Student: The target is a carrier domain-containing protein from Paenibacillus. Its site combines small, greasy helical side chains with acidic groups and exposed loop backbone. How does an antibody Fv cover the hydrocarbon while finding partners for the polar atoms?

The target sequence is: MIERRDRRELEYKVVQIVQALLGTKEVSMETCLLGQHGILDSVTAVALVVQLEQAFEISFGDEDLTLDNLSSAGTIVAFLEKRMDDKDH

The starting Fv is: VH: QVQLVQSGAEVKKPGSSVKVSCKASGYTSTKYILHWVRQAPGQGLEWIGVIFSVWKRIAYNQKFKGRATITADKSTSTAYMELSSLRSEDTAVYYCARIDVYPDIESLGNDVWGQGTLVTVSS VL: QIQLTQSPSSLSASVGDRVTITCSASSSVSSMYWYQQKPGKAPKAWIYKTNNLDSGVPSRFSGSGSGTDYTLTISSLQPEDFATYYCQQQNNPPFTFGGGTKVEIK

Modelled complex:
């Protein structure tokens, strides 16, 4: 299980990446990023994936990047926690 | 720096199929977005579908779902769009367009189009 | 699906004029893309993510907007700007285009 401090650092990094891509601070853990009401367009969403891969030194596989995984900063963090925990084991 | 070269013009009968190819050359990324778009004579641009290489996913305009099939061959850097059950209203120039995505934000601005492939459907 | 309405459908203007083309979306989008197409040629990417000029696009072009309302502006129209301009949204499939705006030089 990831420690609370490690989770908070992960949250900060993800929100920073999204804020930089959108050029706005109006991004929270609950902000809808992808989907019908998402604030990212598809080009920006691909850029987000590329930057997450670089920042966290991971590679997203065929089934990793669903709408559920990228719907908000919160779901991205949950996905990354699971991915990093699985790799450690 | 990416260049897209499409297959040559085709004349088809109603009810048949056509498969248009789009070969990418030059410096390419494994992280790309590739669209298929068509333009009927004297008309505007109509989006057909897209490949997201990152998600290994293909999405279609519902208008063409069931008739359009988009595929890619990684070994030849070639994407394909096949349209079946052709009608006269499918007569158009078919384009592929590609954006290669890199971590650097400046790399997002290189949207490249193929030269187009005229498909004529007539009896 | 998101419909894009371009206005005007065509216009004529003199060299040196300021030209504004609008693109209105049926629902909110986060950005807009613009393409230039000359007769007999493939479209060229012109403006990406609302306000970023593609490579080689003259600085007299600019893009702006948010939500449902977006514009392409030419600050001082030149003879080589004769073309049809299309907007496109890439928020939700299908990634629809506007109907185009044909710009003619008087």

Tutor: All the structures and binding outcomes here are computed rather than measured. Numbering runs sequentially along each chain, without an antibody scheme. At the start, VH loops cover the target's Val43, Val46, Ala47 and Val50, while VH Lys31 and Lys56 form salt bridges with target Glu53 and Asp62. VL supplies hydrogen bonds to target Ile39, Asp41 and Ser42. Each trial is compared with the current lead, initially this design.

Student: Is the VH Y102N variant predicted to bind worse than the current lead?

Tutor: Yes, it is predicted to be worse. VH Tyr102 only grazes target Val50, and asparagine has no lasting contact. Elsewhere, VH Val54 loses target Val46, and VH Lys56 loses its salt bridge to target Asp62. The ring may therefore help position the surrounding loops. Tyrosine stays.

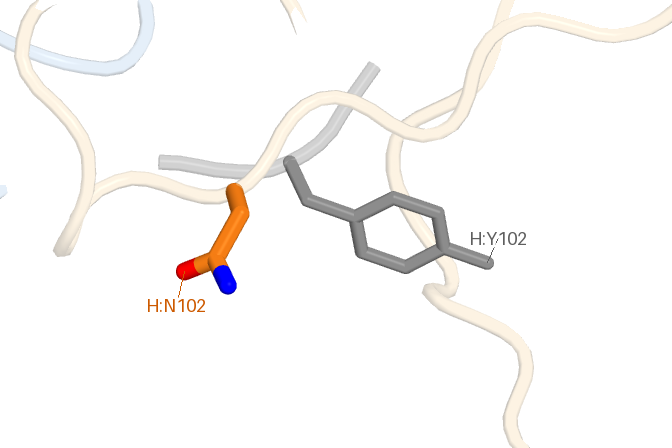
VH Y102N is shown with the old side chain gray and the new one orange; target residues, blue in close-ups, are too distant to appear here. Dashes in these pictures mark polar contacts in a single prediction; the text counts only contacts that most of the models share.

Student: Does VL S30Y undermine what the current lead does well in the model?

Tutor: Yes, it severely undermines predicted binding. VL Ser30 hydrogen-bonds to the backbone of target Ile39 and Asp41. The tyrosine variant cannot be placed reliably on the target, so its contacts, and the cause of the drop, are uncertain. Serine is kept.

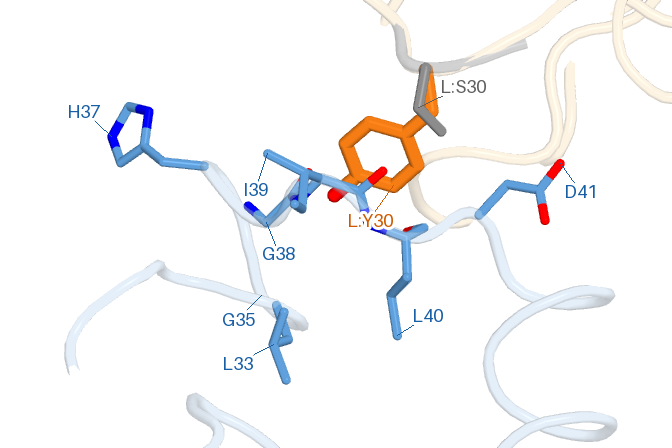
VL S30Y is laid onto the earlier design's pose, near target residues including Gly38, Ile39 and Asp41.

Student: In your view, should VH G109Y make the binder stick better?

Tutor: Yes, it improves predicted binding. Glycine has no stable contact, whereas VH Tyr109 lies against target Val43 and Ala47. VH Ile99 also reaches target Val43, although VH Trp55 loses target Leu70. Covering more of the nonpolar helix face plausibly outweighs that loss. This variant becomes the current lead.

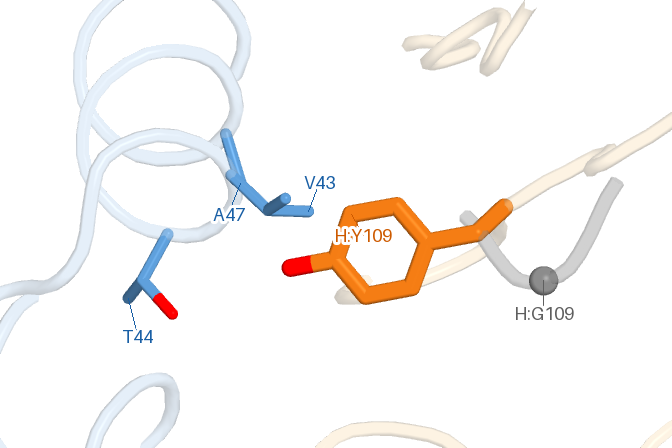
VH G109Y appears with target Val43, Thr44 and Ala47.

Student: Does VH V54L reduce the computed affinity?

Tutor: No, computed affinity stays about as it is. Valine and leucine at this CDR-H2 position both touch target Val46, Val49 and Leu65. The patch seems to accommodate an extra carbon without offering it a new partner. The current lead keeps valine.

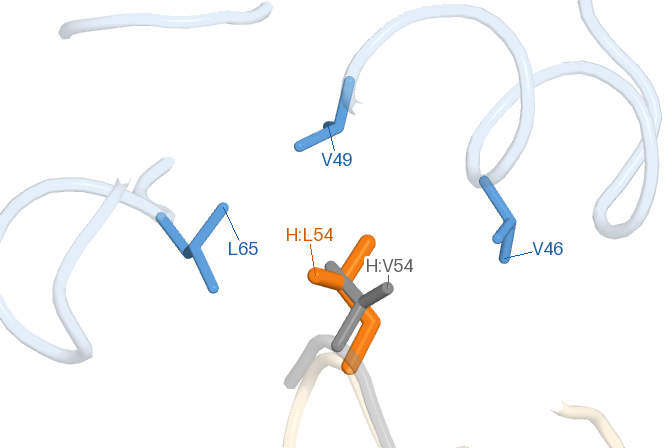
VH V54L appears with target Val46, Val49 and Leu65.

Student: What would you expect VH K31Q to do to binding strength, if anything?

Tutor: Probably weaken it, according to the prediction. VH Lys31, in CDR-H1, rests on target Val50 and pairs with target Glu53. Glutamine preserves the valine contact but, being neutral, cannot form the salt bridge. That points to the charge as the useful feature, and lysine stays.

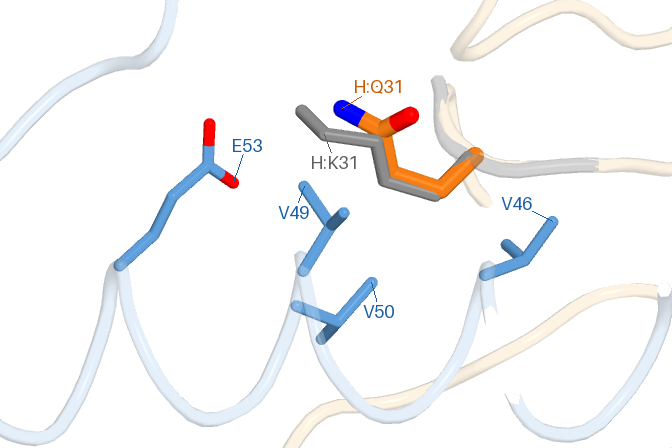
VH K31Q is shown with target Val46, Val49, Val50 and Glu53.

Student: Could VH W55S give a tighter modelled hold?

Tutor: No, the modelled hold is looser. VH Trp55 spreads across target Ala45, Val46 and Leu65, while serine reaches only the leucine. A small polar group probably leaves this greasy patch poorly covered, so tryptophan remains.

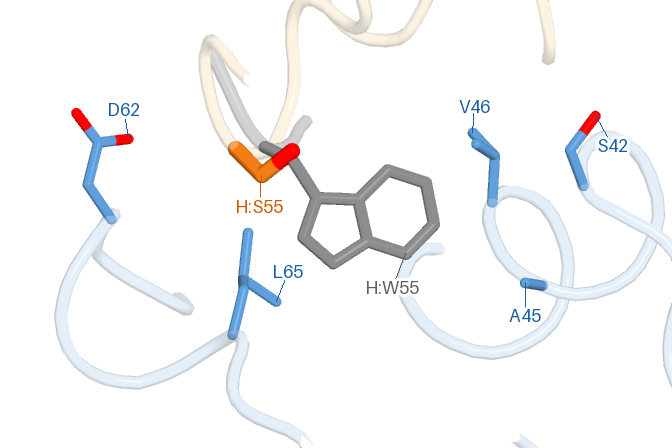
VH W55S is shown with target residues including Ala45, Val46 and Leu65.

Student: Is the VH R57E variant expected to bind worse than the current lead?

Tutor: No, it is predicted to bind better. Neither arginine nor glutamate at this CDR-H2 position touches the target consistently, so contacts do not explain the gain. Reversing the charge might alter the loop's electrostatics beside VH Lys56, but that is conjecture. The substitution joins VH G109Y in the current lead.

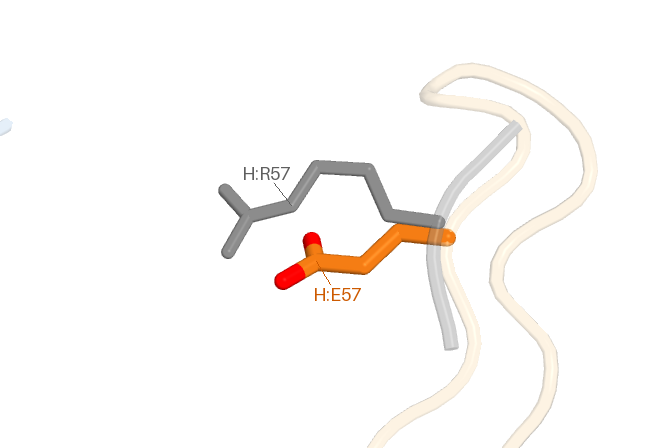
VH R57E is shown with no target residue near enough to draw.

Student: Does VH I105Q undermine the current lead's predicted binding?

Tutor: Yes, in the model it does. VH Ile105 brushes target Leu21 and Gln51. Glutamine makes no persistent contact, and the salt bridge between VH Lys56 and target Asp62 disappears. Isoleucine may help seat CDR-H3 despite its light touch, and it is retained.

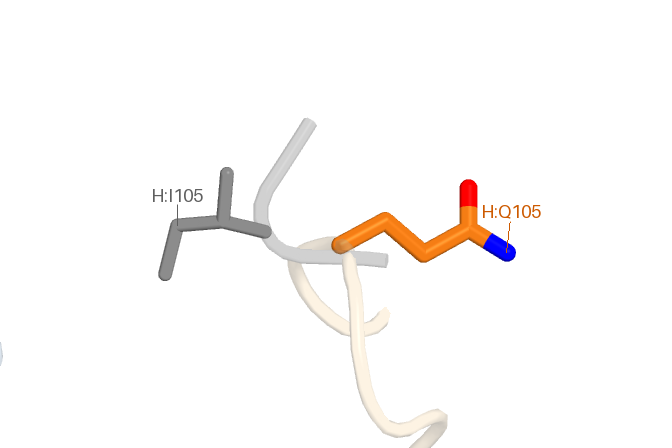
VH I105Q is shown with the old binder laid onto the new pose and no target residue within drawing range.

Student: Would you expect VH I33E to make the binder stick better?

Tutor: No, it makes predicted binding far worse. VH Ile33 sits against target Val43 and Val46, and the glutamate variant has no trustworthy bound arrangement. A likely reason is the cost of stripping water from a carboxylate beside valines, which offer it no polar partner. Isoleucine stays.

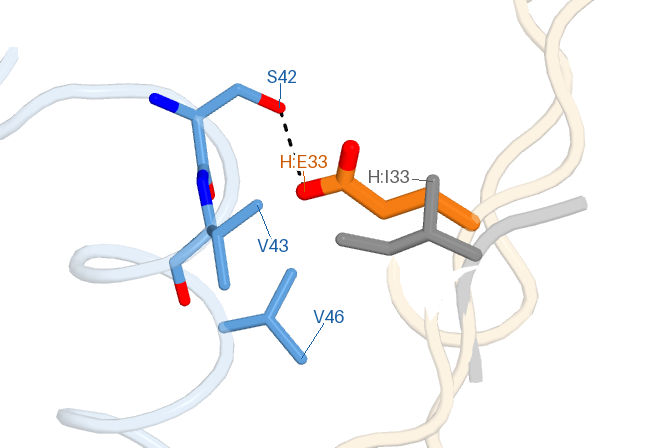
VH I33E appears with target Ser42, Val43 and Val46.

Student: Does VH D111F reduce the predicted affinity?

Tutor: No, it raises predicted affinity. Neither aspartate nor phenylalanine maintains contact with the target, so the interface offers no direct explanation. An effect on the shape of CDR-H3 is possible. The current lead now carries VH D111F along with G109Y and R57E.

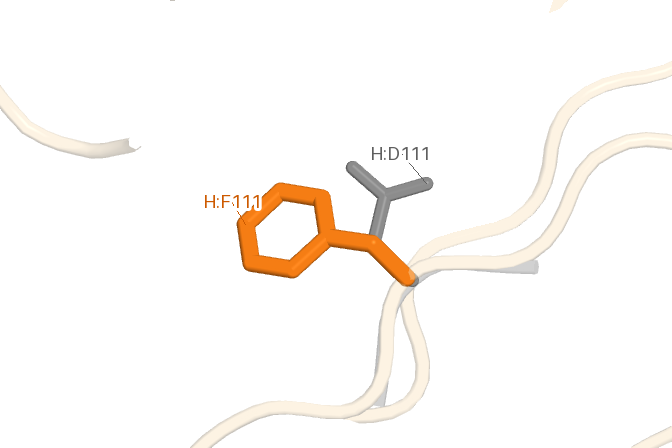
VH D111F is shown with no target residue close enough to include.

Student: What effect on binding strength, if any, do you expect from VH W55M?

Tutor: Probably none, as the predictions are about level. Tryptophan touches target Ala45, Val46 and Leu65, and methionine retains only Val46. Since serine loses that valine and fares worse, nonpolar cover there may be what matters most. The current lead is unchanged.

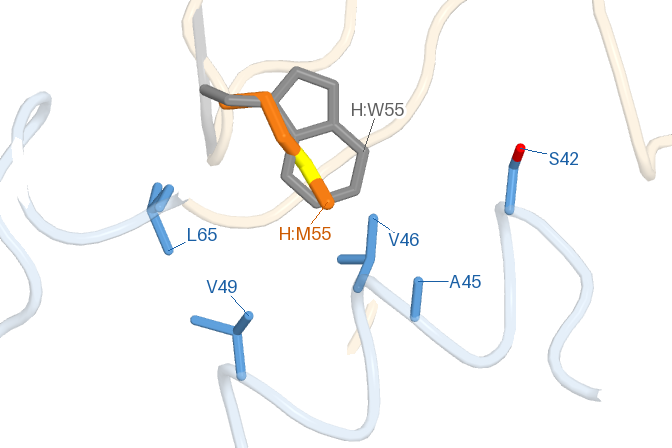
VH W55M appears with target residues including Ala45, Val46 and Leu65.

Student: Could VL S30T tighten the predicted hold on the target?

Tutor: No, the predicted hold stays similar. In the current lead, VL Ser30 hydrogen-bonds to the backbone of target Ile39. Threonine also has a hydroxyl and preserves that bond, adding some packing against the same residue without evident benefit. Serine remains.

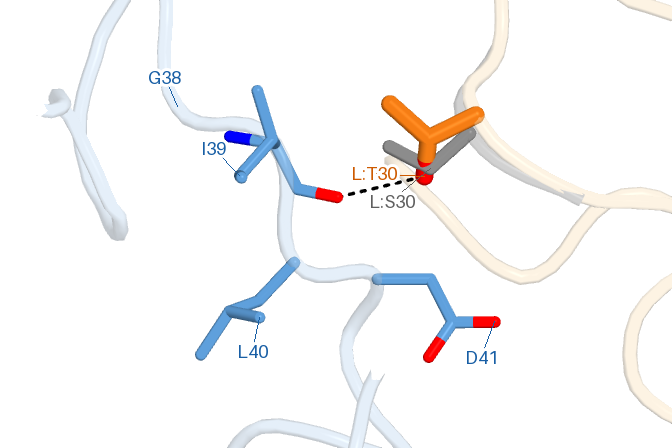
VL S30T appears with target Gly38, Ile39, Leu40 and Asp41.

Student: Is the VL S31T variant a worse binder than the current lead in the model?

Tutor: No, their predicted binding is comparable. Both side chains hydrogen-bond to target Asp41, suggesting that either hydroxyl suits this acidic residue. VH Lys56 stops packing against target Asp62, at no apparent overall cost. The substitution is not carried forward.

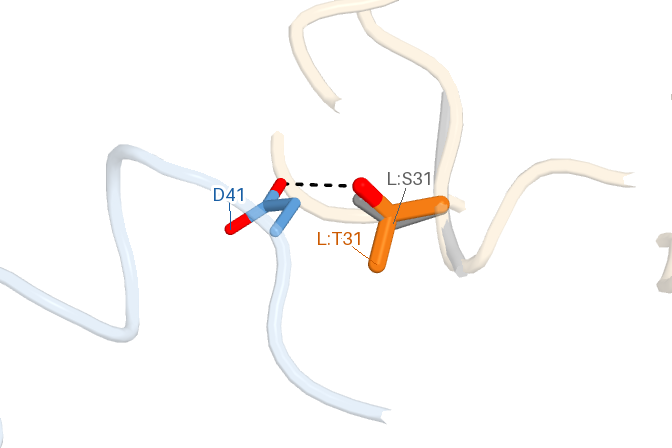
VL S31T is shown beside target Asp41.

Student: Does VH V101W undermine the modelled fit the current lead already has?

Tutor: Yes, predicted binding suffers. VH Val101 meets target Val46, Ala47 and Val50. Tryptophan keeps these and adds target Val43, while VH Trp55 gains target Val49. However, the backbone of VH Pro103 loses its hydrogen bond to target Gln51. The bulky indole may displace CDR-H3, costing more than the added packing returns. Valine stays.

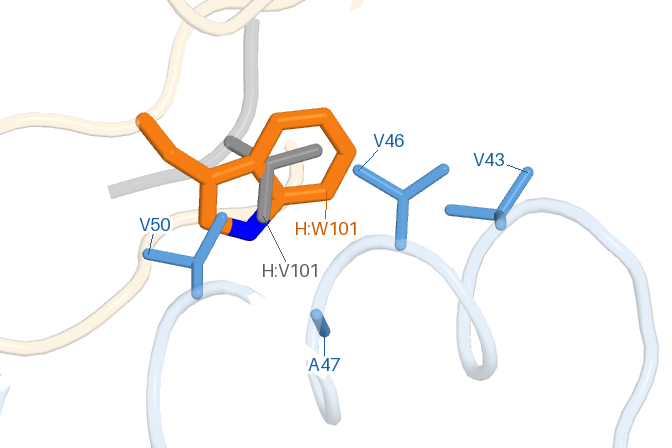
VH V101W is shown with target Val43, Val46, Ala47 and Val50.

Student: As you read the predictions, does VH W55F make the binder stick better?

Tutor: No, predicted binding stays roughly where it is. Phenylalanine covers target Ala45, Val46 and Leu65 as tryptophan does, and adds Val49, while VH Phe52 loses target Val46. Taken with methionine and serine, this suggests that a sizeable hydrophobic group matters more than the indole itself. The current lead keeps tryptophan.

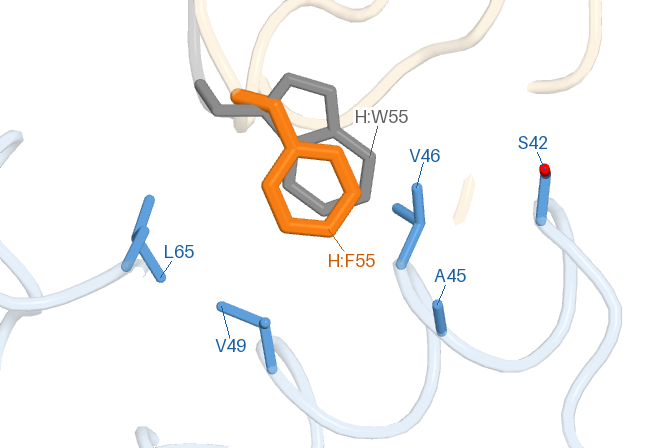
VH W55F is shown with target Ser42, Ala45, Val46, Val49 and Leu65.

Student: Does VH I99N reduce the modelled affinity?

Tutor: Yes, modelled affinity falls sharply. Asparagine still touches target Val43, as isoleucine does, but other contacts give way. VH Tyr109 loses target Ala47, VL Gln90 loses target Val43, and VL Asn91 loses its backbone hydrogen bond to target Ser42. A polar amide in this greasy spot probably unsettles both chains' packing. Isoleucine is kept.

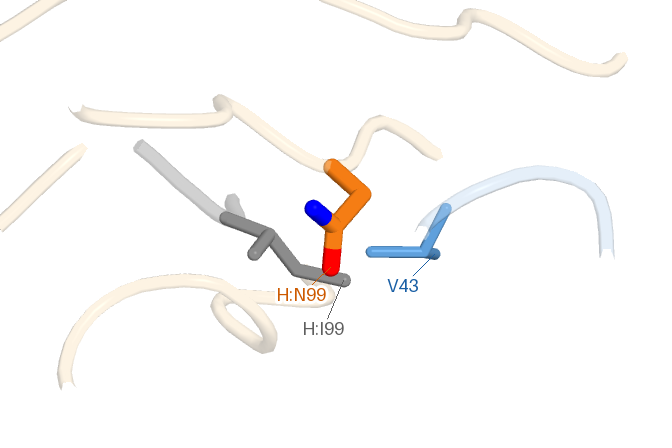
VH I99N is shown beside target Val43.

Student: What would you expect VL S30Y to do to binding when it is made in the current lead?

Tutor: Probably nothing, since predicted binding is about the same. Serine's hydrogen bond to the backbone of target Ile39 is exchanged for tyrosine packing on target Gly38 and Ile39, and VL Asn91 loses contact with target Asp41. The same substitution fares far worse in the starting design, so the intervening VH changes may make the exchange tolerable. Serine stays.

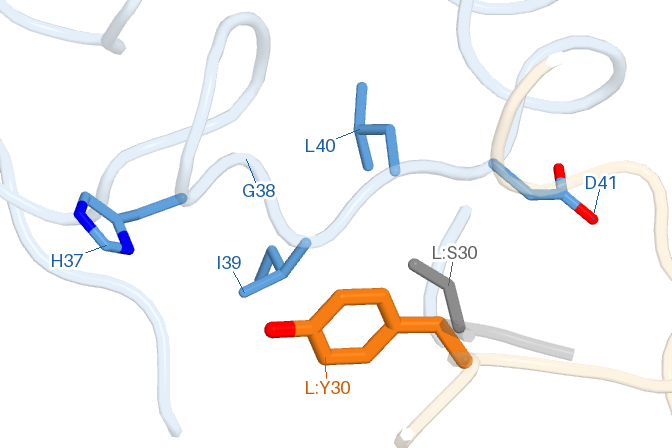
VL S30Y appears with target His37, Gly38, Ile39, Leu40 and Asp41.

Student: Could VH V101F give the binder a tighter computed hold?

Tutor: No, the computed hold is similar. Phenylalanine keeps valine's contacts with target Val46 and Ala47 and trades Val50 for Val43, while VH Phe52 loses target Val46. Unlike tryptophan, it spares the hydrogen bond from VH Pro103 to target Gln51, which may explain why this ring is tolerated. Valine is retained.

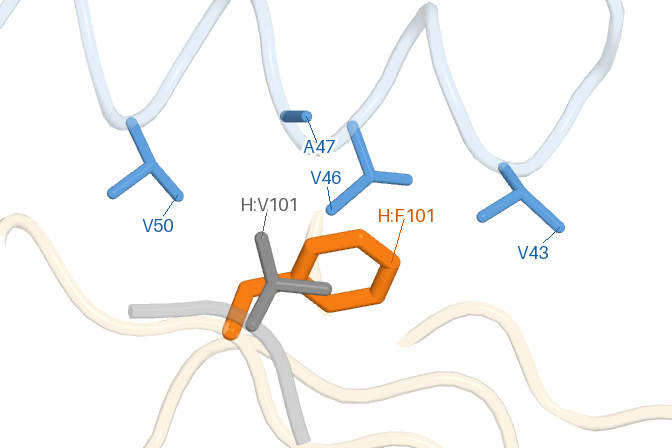
VH V101F appears with target Val43, Val46, Ala47 and Val50.

Student: Which design ranks best overall?

Tutor: The one carrying VH R57E, G109Y and D111F. Its predicted binding is far better than the starting design's, and its interface is modelled with confidence.

Its sequence is: VH: QVQLVQSGAEVKKPGSSVKVSCKASGYTSTKYILHWVRQAPGQGLEWIGVIFSVWKEIAYNQKFKGRATITADKSTSTAYMELSSLRSEDTAVYYCARIDVYPDIESLYNFVWGQGTLVTVSS VL: QIQLTQSPSSLSASVGDRVTITCSASSSVSSMYWYQQKPGKAPKAWIYKTNNLDSGVPSRFSGSGSGTDYTLTISSLQPEDFATYYCQQQNNPPFTFGGGTKVEIK

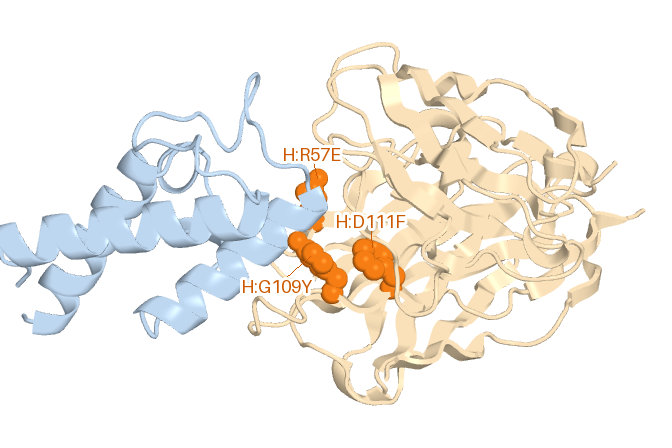
The whole final complex shows the target in pale blue and the binder in pale orange, with the side chains from VH R57E, G109Y and D111F as orange spheres.

Student: What does this target want from a binder?

Tutor: The predictions favor nonpolar cover over target Val43, Val46, Ala47 and Val50, supplied by VH Ile33, Ile99, Val101 and Tyr109. VH position 101 accepts valine or phenylalanine. Alongside it on the target surface, VH position 54 takes valine or leucine, and 55 takes a substantial hydrophobic side chain such as tryptophan, phenylalanine or methionine.

Around that core, they favor matched polar partners. VH Lys31 brings positive charge to target Glu53, and VH Lys56 pairs with target Asp62, though no trial changes that lysine. Small hydroxyl side chains at VL positions 30 and 31 suit the target's Ile39 backbone and Asp41. VL Tyr33, Lys49, Gln90 and Asn91 add hydrogen bonds whose individual worth is untested. VH Glu57 and Phe111 are favored for reasons the contacts do not reveal.

The predictions argue against glutamate at VH 33 or asparagine at VH 99 above all, and also against serine at VH 55, tryptophan at VH 101 and neutral glutamine at VH 31. They discourage replacing VH Tyr102 or Ile105 with amides, however lightly those residues touch the target. Tyrosine at VL 30 is a risk that depends on the rest of the binder.